# Fitting a Minibinder to a MarR-Type Protein

A surface that mixes nonpolar and charged groups poses a chemical problem: covering the former releases water favorably, whereas stripping water from the latter costs energy. The site studied here, on a bacterial HTH marR-type domain-containing protein, was such a surface, with tyrosine, proline and methionine lying among arginine, lysine and glutamate.

Target sequence: MELTCKWITLANRYYYMYLAKALAPYGINTSQYLFIAVLCREPGITQDKLPERIGINKSNVTRVLAQLEEAGFIRRESNPQDKRTTTVHPTQRAYEAYPHIMKVVAEWDAATTSMFSEEEKQTLQAQLRRLAQSAREYRGQGEARTGGEVEEG

Starting binder sequence: MIDESLSNEEILERAKERAREIVENSKDKEEAEKKLSKLTIELLKNKRFRKFLKEEEKNGAGNDAFAYMYYALKKLR

Predicted complex (target, then binder):
């Protein structure tokens, strides 16, 4: 029996090996690139929305945002009276990095899917999208099930 | 010009047209990449274009509209 998670894991490992090399000339590491991409598309997003948007935990978001701020890619605006409304804004340096990130990502995608027909590539993309959504929902159901099932005693 | 009167489909077609024009009117790949980079930044600073990107992500259709522009560049090669 073959599990789909093996191929997801393997492809992602090679993808990140490629990203590490390809992004290094631009001063961007693999923990930072997705933040820059998301923030350039949604400038001013509140910090509390980033864990779900990016798919990592809150402590990692906090750590990477501190790195990005120190490196000059973002600035933050917080309300001293309500810190949950801290907004995150890309700088000009982030905007200048974005095209390089997209080129690097697009080049890997084109190279690693070159054996697929257009129809096969579209099907693969659709199924991967469905899987990602299902995985997100499963995580939410596990949290709800845990919270809701202790009462059968 | 990308503004609120355009549908998401029109937004995508306009971005593709502008990318194609850049590729066709550039003397080499290096010049085309520079101009595509400037276009990318321009589009990211356009509020209507960001709304389009957000709506594409919400619909699960993928949010890599810029990747299509770089595929157009590859066809020039």
């Amino acid at each position: 029996m073959e599990l789909t998670c093996k191929w997801i894991t393997l492809a992602n490992r090679y993808y990140y090996m490629y990203l590490a090399k390809a992004l290094a000339p631009y001063g961007i590491n693999t923990s930072q690139y997705l933040f820059i991409a998301v923030l350039c598309r949604e400038p001013g997003i509140t910090q509390d929305k980033l864990p779900e948007r990016i798919g990592i935990n809150k402590s990692n978001v906090t750590r990477v945002l501190a790195q990005l701020e120190e490196a000059g890619f973002i600035r933050r605006e917080s309300n001293p009276q309500d810190k949950r409304t801290t907004t995150v804004h890309p700088t000009q340096r982030a905007y200048e990095a974005y095209p390089h990130i997209m080129k690097v990502v697009a080049e890997w995608d084109a190279a690693t899917t070159s054996m697929f027909s257009e129809e096969e590539k579209q099907t693969l993309q659709a199924q991967l999208r469905r899987l990602a959504q299902s995985a997100r929902e499963y995580r939410g159901q596990g949290e709800a099930r845990t919270g809701g099932e202790v009462e059968e005693g | 010009m990308i503004d609120e009167s355009l549908s998401n489909e029109e937004i995508l077609e306009r971005a593709k047209e502008r990318a194609r024009e850049i590729v066709e009117n550039s003397k080499d790949k290096e010049e085309a990449e520079k101009k595509l980079s400037k276009l990318t930044i321009e589009l990211l600073k356009n509020k209507r274009f960001r709304k389009f990107l957000k709506e594409e992500e919400k619909n699960g259709a993928g949010n890599d509209a810029f990747a299509y522009m770089y595929y157009a560049l590859k066809k020039l090669r």

The binder, a helical protein of 77 residues, met the target through its second, third and fourth helices. Each mutant was made from the best design so far, the incumbent, and compared with it. All structures and binding outcomes were computed predictions, with no experimental measurements behind them.

## 1. Ile41Lys

Ile41, in binder helix 2, lay against target Tyr95, Glu96 and Pro99. In the prediction, Ile41Lys appeared to impair binding severely, and the starting design was retained.

The lysine formed a salt bridge with target Glu96 and still touched Pro99, but left Tyr95. Binder Lys45 also lost target Gln92 and Tyr95, and binder Arg50 lost target Arg41. The new ion pair probably could not repay the disrupted packing.

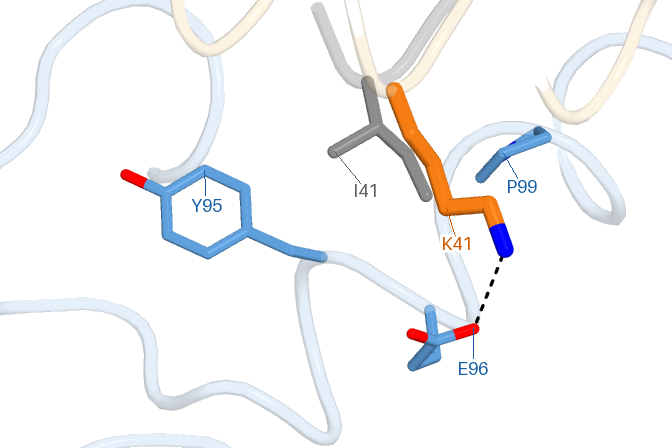
Ile41Lys is shown with the old side chain in gray, the new one in orange, and target Tyr95, Glu96 and Pro99 in blue. In every panel, a dashed line is a polar contact in that particular model; the text counts only contacts that most of the models share.

## 2. Leu44Val

Leu44, in binder helix 2, sat among target Cys40, Arg41, Tyr95 and Tyr98. Should Leu44Val be adopted, the model indicated, the target would be held more tightly. This mutant became the incumbent.

Valine touched the same residues, so the contacts alone did not explain the gain. Its shorter, branched side chain may have fitted the space with less strain.

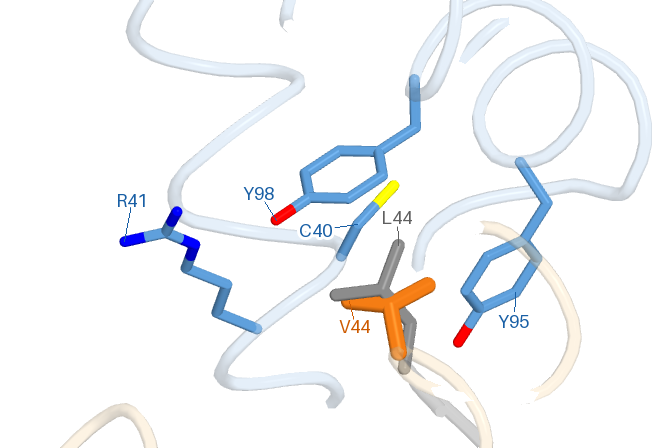
Leu44Val is shown among target Cys40, Arg41, Tyr95 and Tyr98.

## 3. Ile41Lys+Phe66Ile

In the incumbent, Ile41 touched target Tyr95 and Pro99, while Phe66, in helix 4, rested on target Tyr98 and Met102. Upon Ile41Lys+Phe66Ile, the complex was predicted to form far less readily, and the pair was discarded.

Both new side chains kept those partners, and the lysine again paired with target Glu96, but binder Glu57 lost its salt bridge to target Arg53. Ile41Lys had already been damaging alone and may have sufficed here, leaving the effect of Phe66Ile unknown.

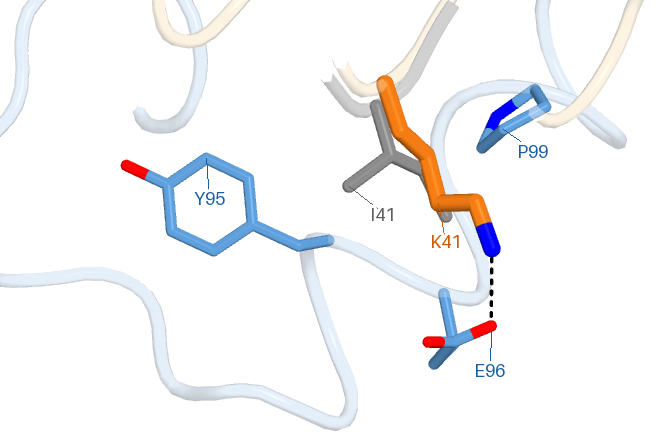
Ile41Lys is shown beside target Tyr95, Glu96 and Pro99.

## 4. Glu17Lys

Glu17, in binder helix 1, made no lasting contact with the target. According to the structural model, Glu17Lys left binding essentially unaffected, and the incumbent stood.

The lysine likewise found no partner, although binder Tyr71 slipped off target Ala110. The reversed charge was presumably too remote to matter.

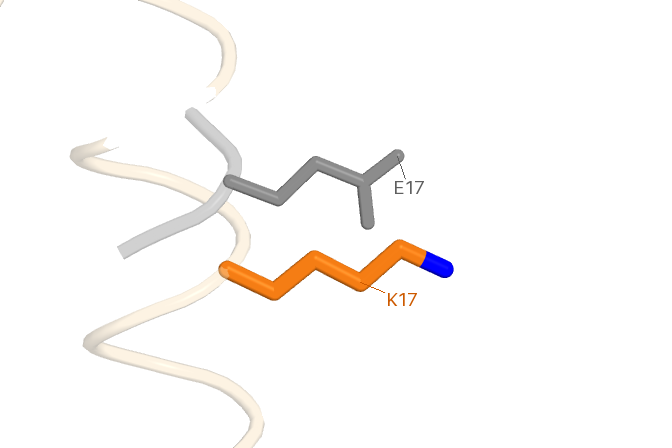
Glu17Lys is shown with no target residue near enough to draw.

## 5. Asn63Asp

Asn63, in binder helix 4, formed a hydrogen bond with target Arg41. Asn63Asp appeared to have little effect on predicted binding and was not kept.

Aspartate engaged the same arginine through a salt bridge. The added attraction may have been offset by the greater cost of removing water from a charged group.

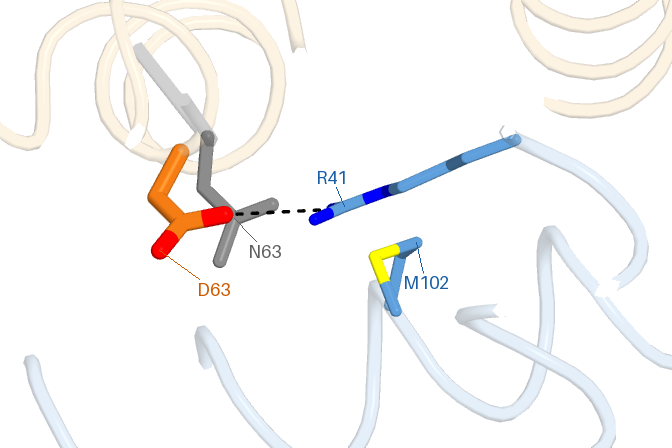
Asn63Asp is shown with target Arg41 and Met102.

## 6. Arg50Ile+Glu57Leu

In binder helix 3, Arg50 leaned on target Arg41 and Pro43, while Glu57 formed a salt bridge with target Arg53 and lay near the similarly charged target Glu42. Were Arg50Ile+Glu57Leu adopted, the target was expected to be held far more weakly. The incumbent remained.

The mutant could not be placed reliably on the target, so its contacts were unknown. Nonpolar side chains probably suited this charged region poorly, but the result did not separate the two mutations.

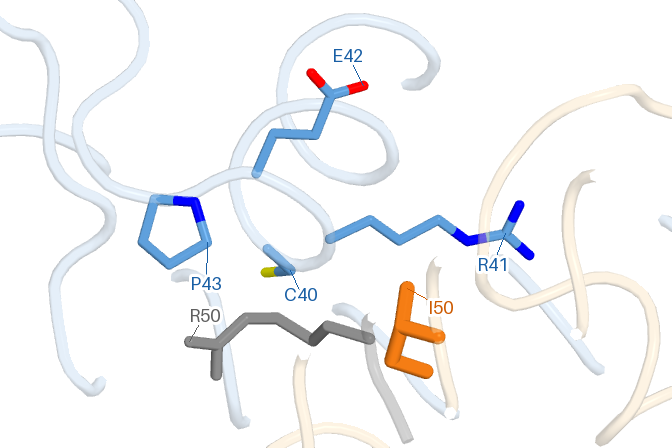
Arg50Ile is shown with the mutant superimposed on the earlier design's pose, beside target Cys40, Arg41, Glu42 and Pro43.

## 7. Ser37Met

Ser37, in binder helix 2, touched target Pro99. Upon Ser37Met, the modelled complex formed about as readily as before, and serine was retained.

Methionine reached target His100 and Lys103 as well as Pro99, and binder Glu33 settled against that lysine. The wider contact brought no clear benefit, perhaps because immobilizing a long, flexible side chain costs entropy.

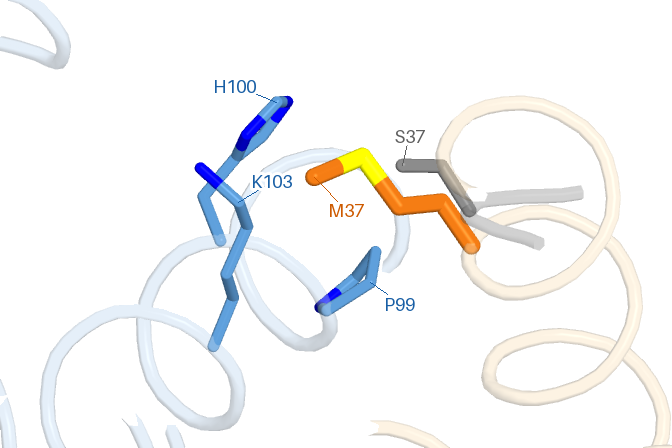
Ser37Met is shown with target Pro99, His100 and Lys103.

## 8. Val44Ala

Binder Val44 occupied the space bounded by target Cys40, Arg41, Tyr95 and Tyr98. According to the structural model, Val44Ala greatly decreased binding, so valine stayed.

Alanine still met the tyrosines but no longer reached target Cys40 or Arg41, and binder Glu57 lost its bridge to target Arg53. The series suggested an optimum in size, with leucine somewhat too bulky and alanine too small to span the space.

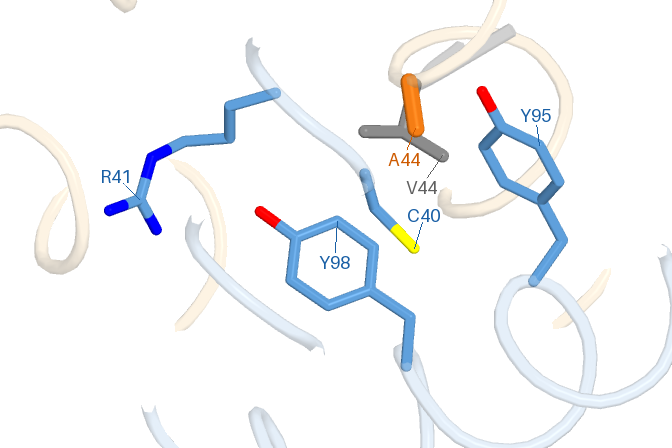
Val44Ala is shown among target Cys40, Arg41, Tyr95 and Tyr98.

## 9. Lys45Tyr+Tyr70Asn

Lys45, in binder helix 2, hydrogen-bonded to target Gln92 and lay along Tyr95. Tyr70, in binder helix 4, covered target Lys103, Ala106 and Glu107. Lys45Tyr+Tyr70Asn appeared to impair computed binding severely and was rejected.

No dependable arrangement of the complex emerged. Losing the lysine's hydrogen bond, the broad ring at position 70, or both could have been responsible.

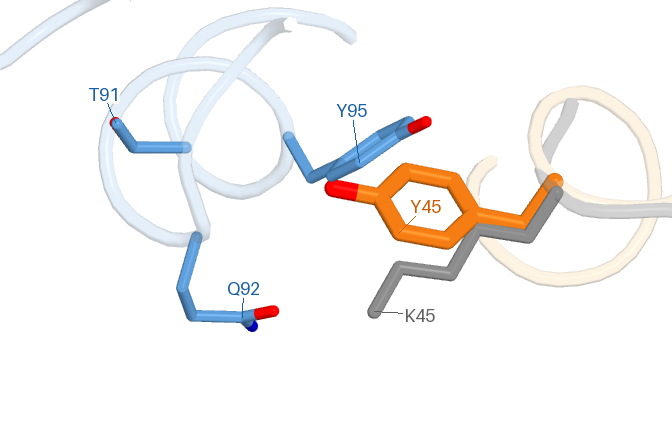
Lys45Tyr is shown with the mutant overlaid on the earlier design's pose, near target Thr91, Gln92 and Tyr95.

## 10. Thr40Val+Tyr71Asn

Thr40, in binder helix 2, rested against target Tyr98 and Pro99, and Tyr71, in binder helix 4, touched target Ala110. Should Thr40Val+Tyr71Asn be adopted, the prediction ran, the target would be held more tightly. Both mutations entered the incumbent.

Valine kept threonine's partners, whereas asparagine only grazed target Ala106 and Ala110. Binder Tyr70 gained a hydrogen bond to the backbone of target Pro99, and binder Glu33 packed against target Lys103. Exchanging a hydroxyl for a methyl may have suited the target's rings, or removing bulk at position 71 may have let helix 4 settle. Neither mutation was tested alone.

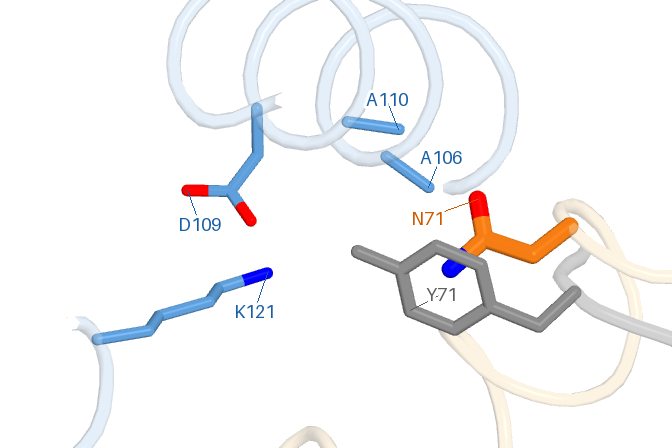
Tyr71Asn is shown with target Ala106, Asp109, Ala110 and Lys121.

## 11. Glu33Pro+Glu57Ala

Glu33, in binder helix 2, lay against target Lys103 in a salt bridge. Binder Glu57 paired with target Arg53 and shared a backbone hydrogen bond with target Arg129. Upon Glu33Pro+Glu57Ala, the complex was predicted to form far less readily, and neither mutation was kept.

The binder's position on the target became uncertain. Both mutations removed acidic partners of basic residues, and proline can also distort a helix, so either might have contributed.

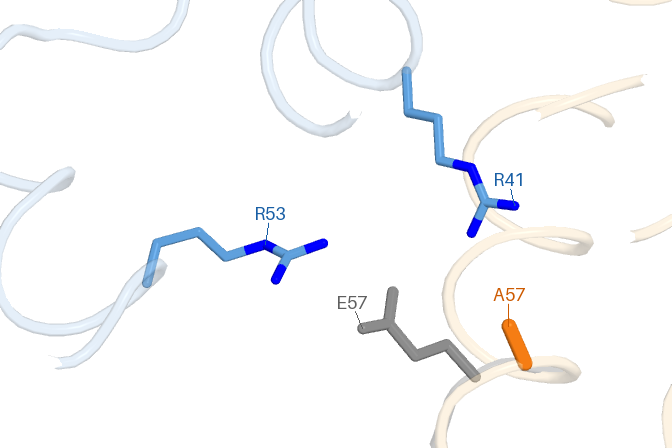
Glu57Ala is shown with the mutant superimposed on the earlier design's pose, near target Arg41 and Arg53.

## 12. Arg50Leu

Arg50, in binder helix 3, lay across target Arg41 and Pro43. According to the structural model, Arg50Leu sharply decreased binding, and arginine was retained.

Leucine touched the same residues, but binder Glu57 switched its salt bridge from target Arg53 to Arg41, and binder Glu33 approached the like charge of target Glu107. The arginine may therefore have helped to align the surrounding charges, a role that the isoleucine tried earlier would also have lacked.

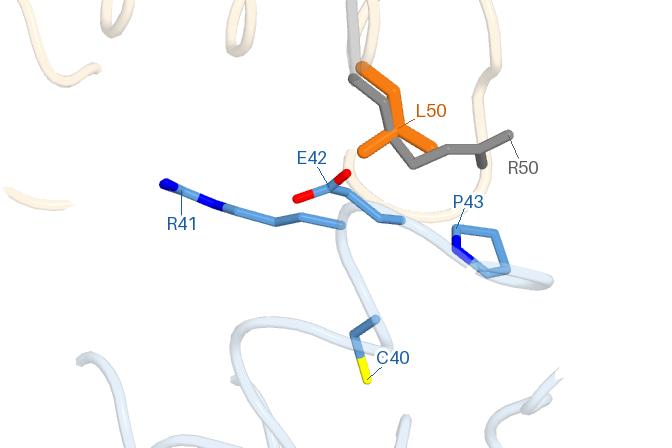
Arg50Leu is shown beside target Cys40, Arg41, Glu42 and Pro43.

## 13. Leu53Arg

Leu53, in binder helix 3, rested on target Arg41. In the model, Leu53Arg appeared to impair binding, and the incumbent stood.

The new arginine hydrogen-bonded to target Tyr98 but brought positive charge close to target Arg41. Although binder Arg50 gained a hydrogen bond to that residue's backbone, binder Lys45, Glu57 and Asn63 lost their polar links to target Gln92, Arg53 and Arg41, respectively. Repulsion and rearrangement probably outweighed the new bonds.

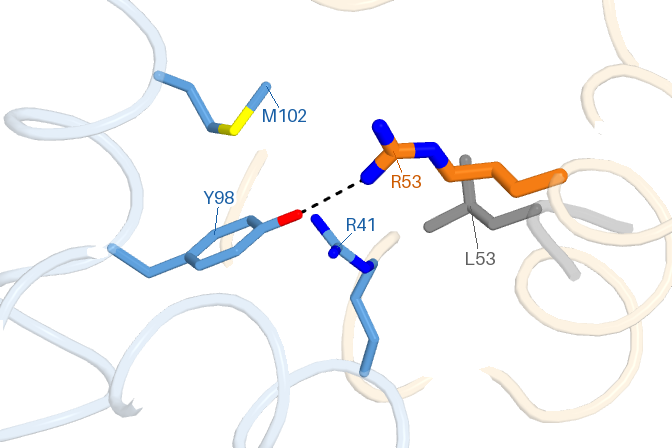
Leu53Arg is shown with target Arg41, Tyr98 and Met102.

## 14. Glu57Ala

Glu57 linked binder helix 3 to target Arg53 by a salt bridge and to target Arg129 by a backbone hydrogen bond. Were Glu57Ala adopted alone, the target was expected to be held far more weakly. Glutamate stayed.

Alanine made no persistent contact, and nothing else changed at the interface. The glutamate's interactions thus seemed important in themselves, and their loss could have accounted for much of the damage in mutants 6 and 11.

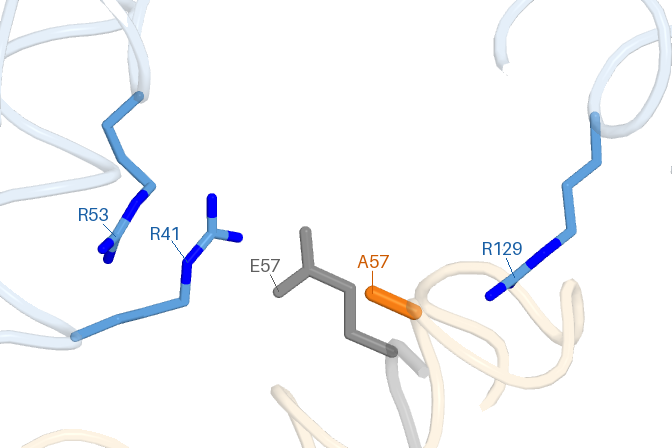
Glu57Ala is shown with target Arg41, Arg53 and Arg129.

## 15. Gly60Glu+Tyr70Gln

Gly60, in a binder loop, only brushed target Arg129. Binder Tyr70 lay on target Met102 and Lys103 and hydrogen-bonded to the backbone of Pro99. Upon Gly60Glu+Tyr70Gln, the modelled complex formed less readily, and the pair was set aside.

The glutamate made only glancing contact with target Arg129. Glutamine touched target Lys103 and Ala106 but lost Met102 and the hydrogen bond, while binder Glu33 no longer packed against target Lys103. Loss of the tyrosine was a plausible cause, consistent with mutant 9, although replacing a flexible glycine could also have strained the loop.

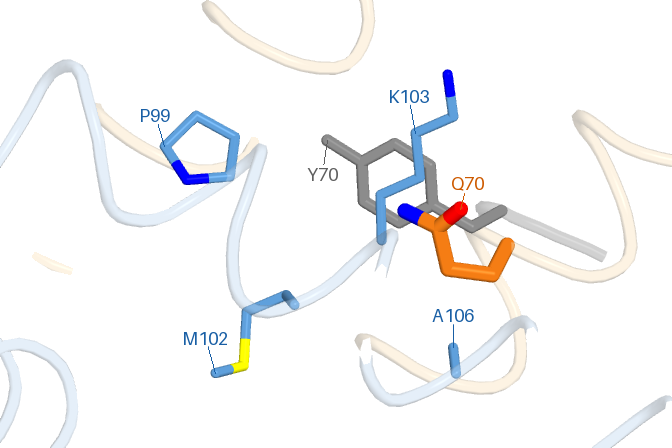
Tyr70Gln is shown with target Pro99, Met102, Lys103 and Ala106.

## 16. Asp64Ala

Asp64, in binder helix 4, had no stable partner on the target. According to the structural model, Asp64Ala increased binding, and this mutant became the incumbent.

Alanine had no partner either, so the contacts offered no explanation. Because alanine favors helices more than aspartate does, it may have steadied the segment carrying binder Phe66 and Tyr70.

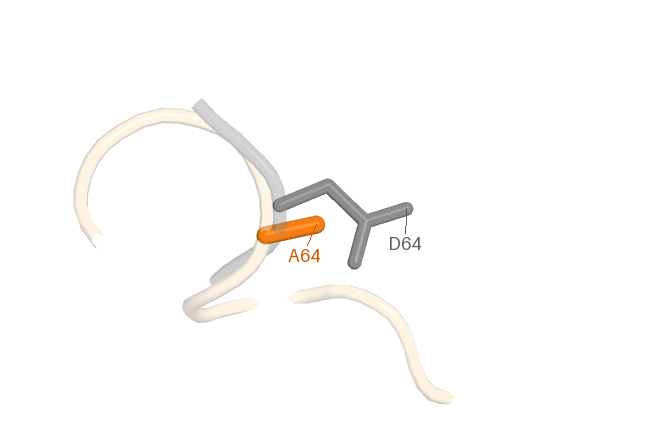
Asp64Ala is shown with no target residue close enough to appear.

## 17. Lys47Glu

Lys47, in binder helix 3, made no sustained contact with the target. Lys47Glu appeared to leave predicted binding about the same and was not adopted.

The glutamate also stayed clear of the target, which probably explained the tolerance. Binder Glu57 gained a salt bridge with target Arg41, without evident benefit.

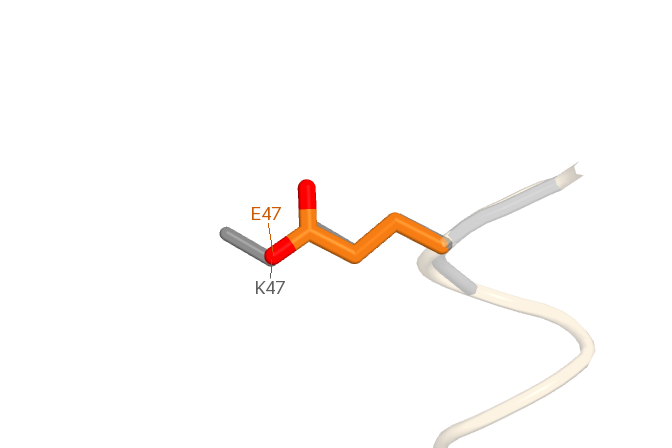
Lys47Glu is shown without target residues, none being near enough to draw.

## The final design and the needs of the site

The best design was mutant 16, which carried Thr40Val+Leu44Val+Asp64Ala+Tyr71Asn. It was predicted to bind far better than the starting design, and its interface was modelled with confidence.

Final binder sequence: MIDESLSNEEILERAKERAREIVENSKDKEEAEKKLSKLVIELVKNKRFRKFLKEEEKNGAGNAAFAYMYNALKKLR

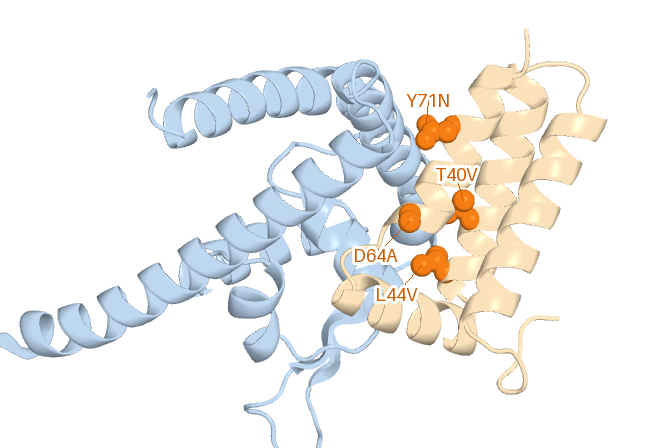
The whole final complex is shown with the target in pale blue, the binder in pale orange, and side chains that differ from the start as orange spheres.

The predictions favored a nonpolar center on binder helix 2, where Val40, Ile41 and Val44 together covered target Tyr95, Tyr98 and Pro99. Position 44 did best with the intermediate size of valine. On helix 4, the binder's aromatic Phe66 and Tyr70 extended this surface over target Met102, although neither was varied alone. Alanine was preferred at position 64, and the benefit of Val40 could not be separated from that of Asn71.

Around this center, the predictions favored keeping an acid at binder position 57, facing target Arg53, together with arginine at position 50 and leucine at position 53, both against target Arg41. Binder Glu33, Lys45 and Asn63 supplied further polar links to target Lys103, Gln92 and Arg41, respectively, though their individual worth was not established.

The changes to avoid, by these predictions, were positive charge at binder positions 41 and 53, too small a side chain at 44, and nonpolar replacements at 50 and 57. The modelled target was best served by closely fitted nonpolar side chains at the center, with the surrounding charge pairs left intact.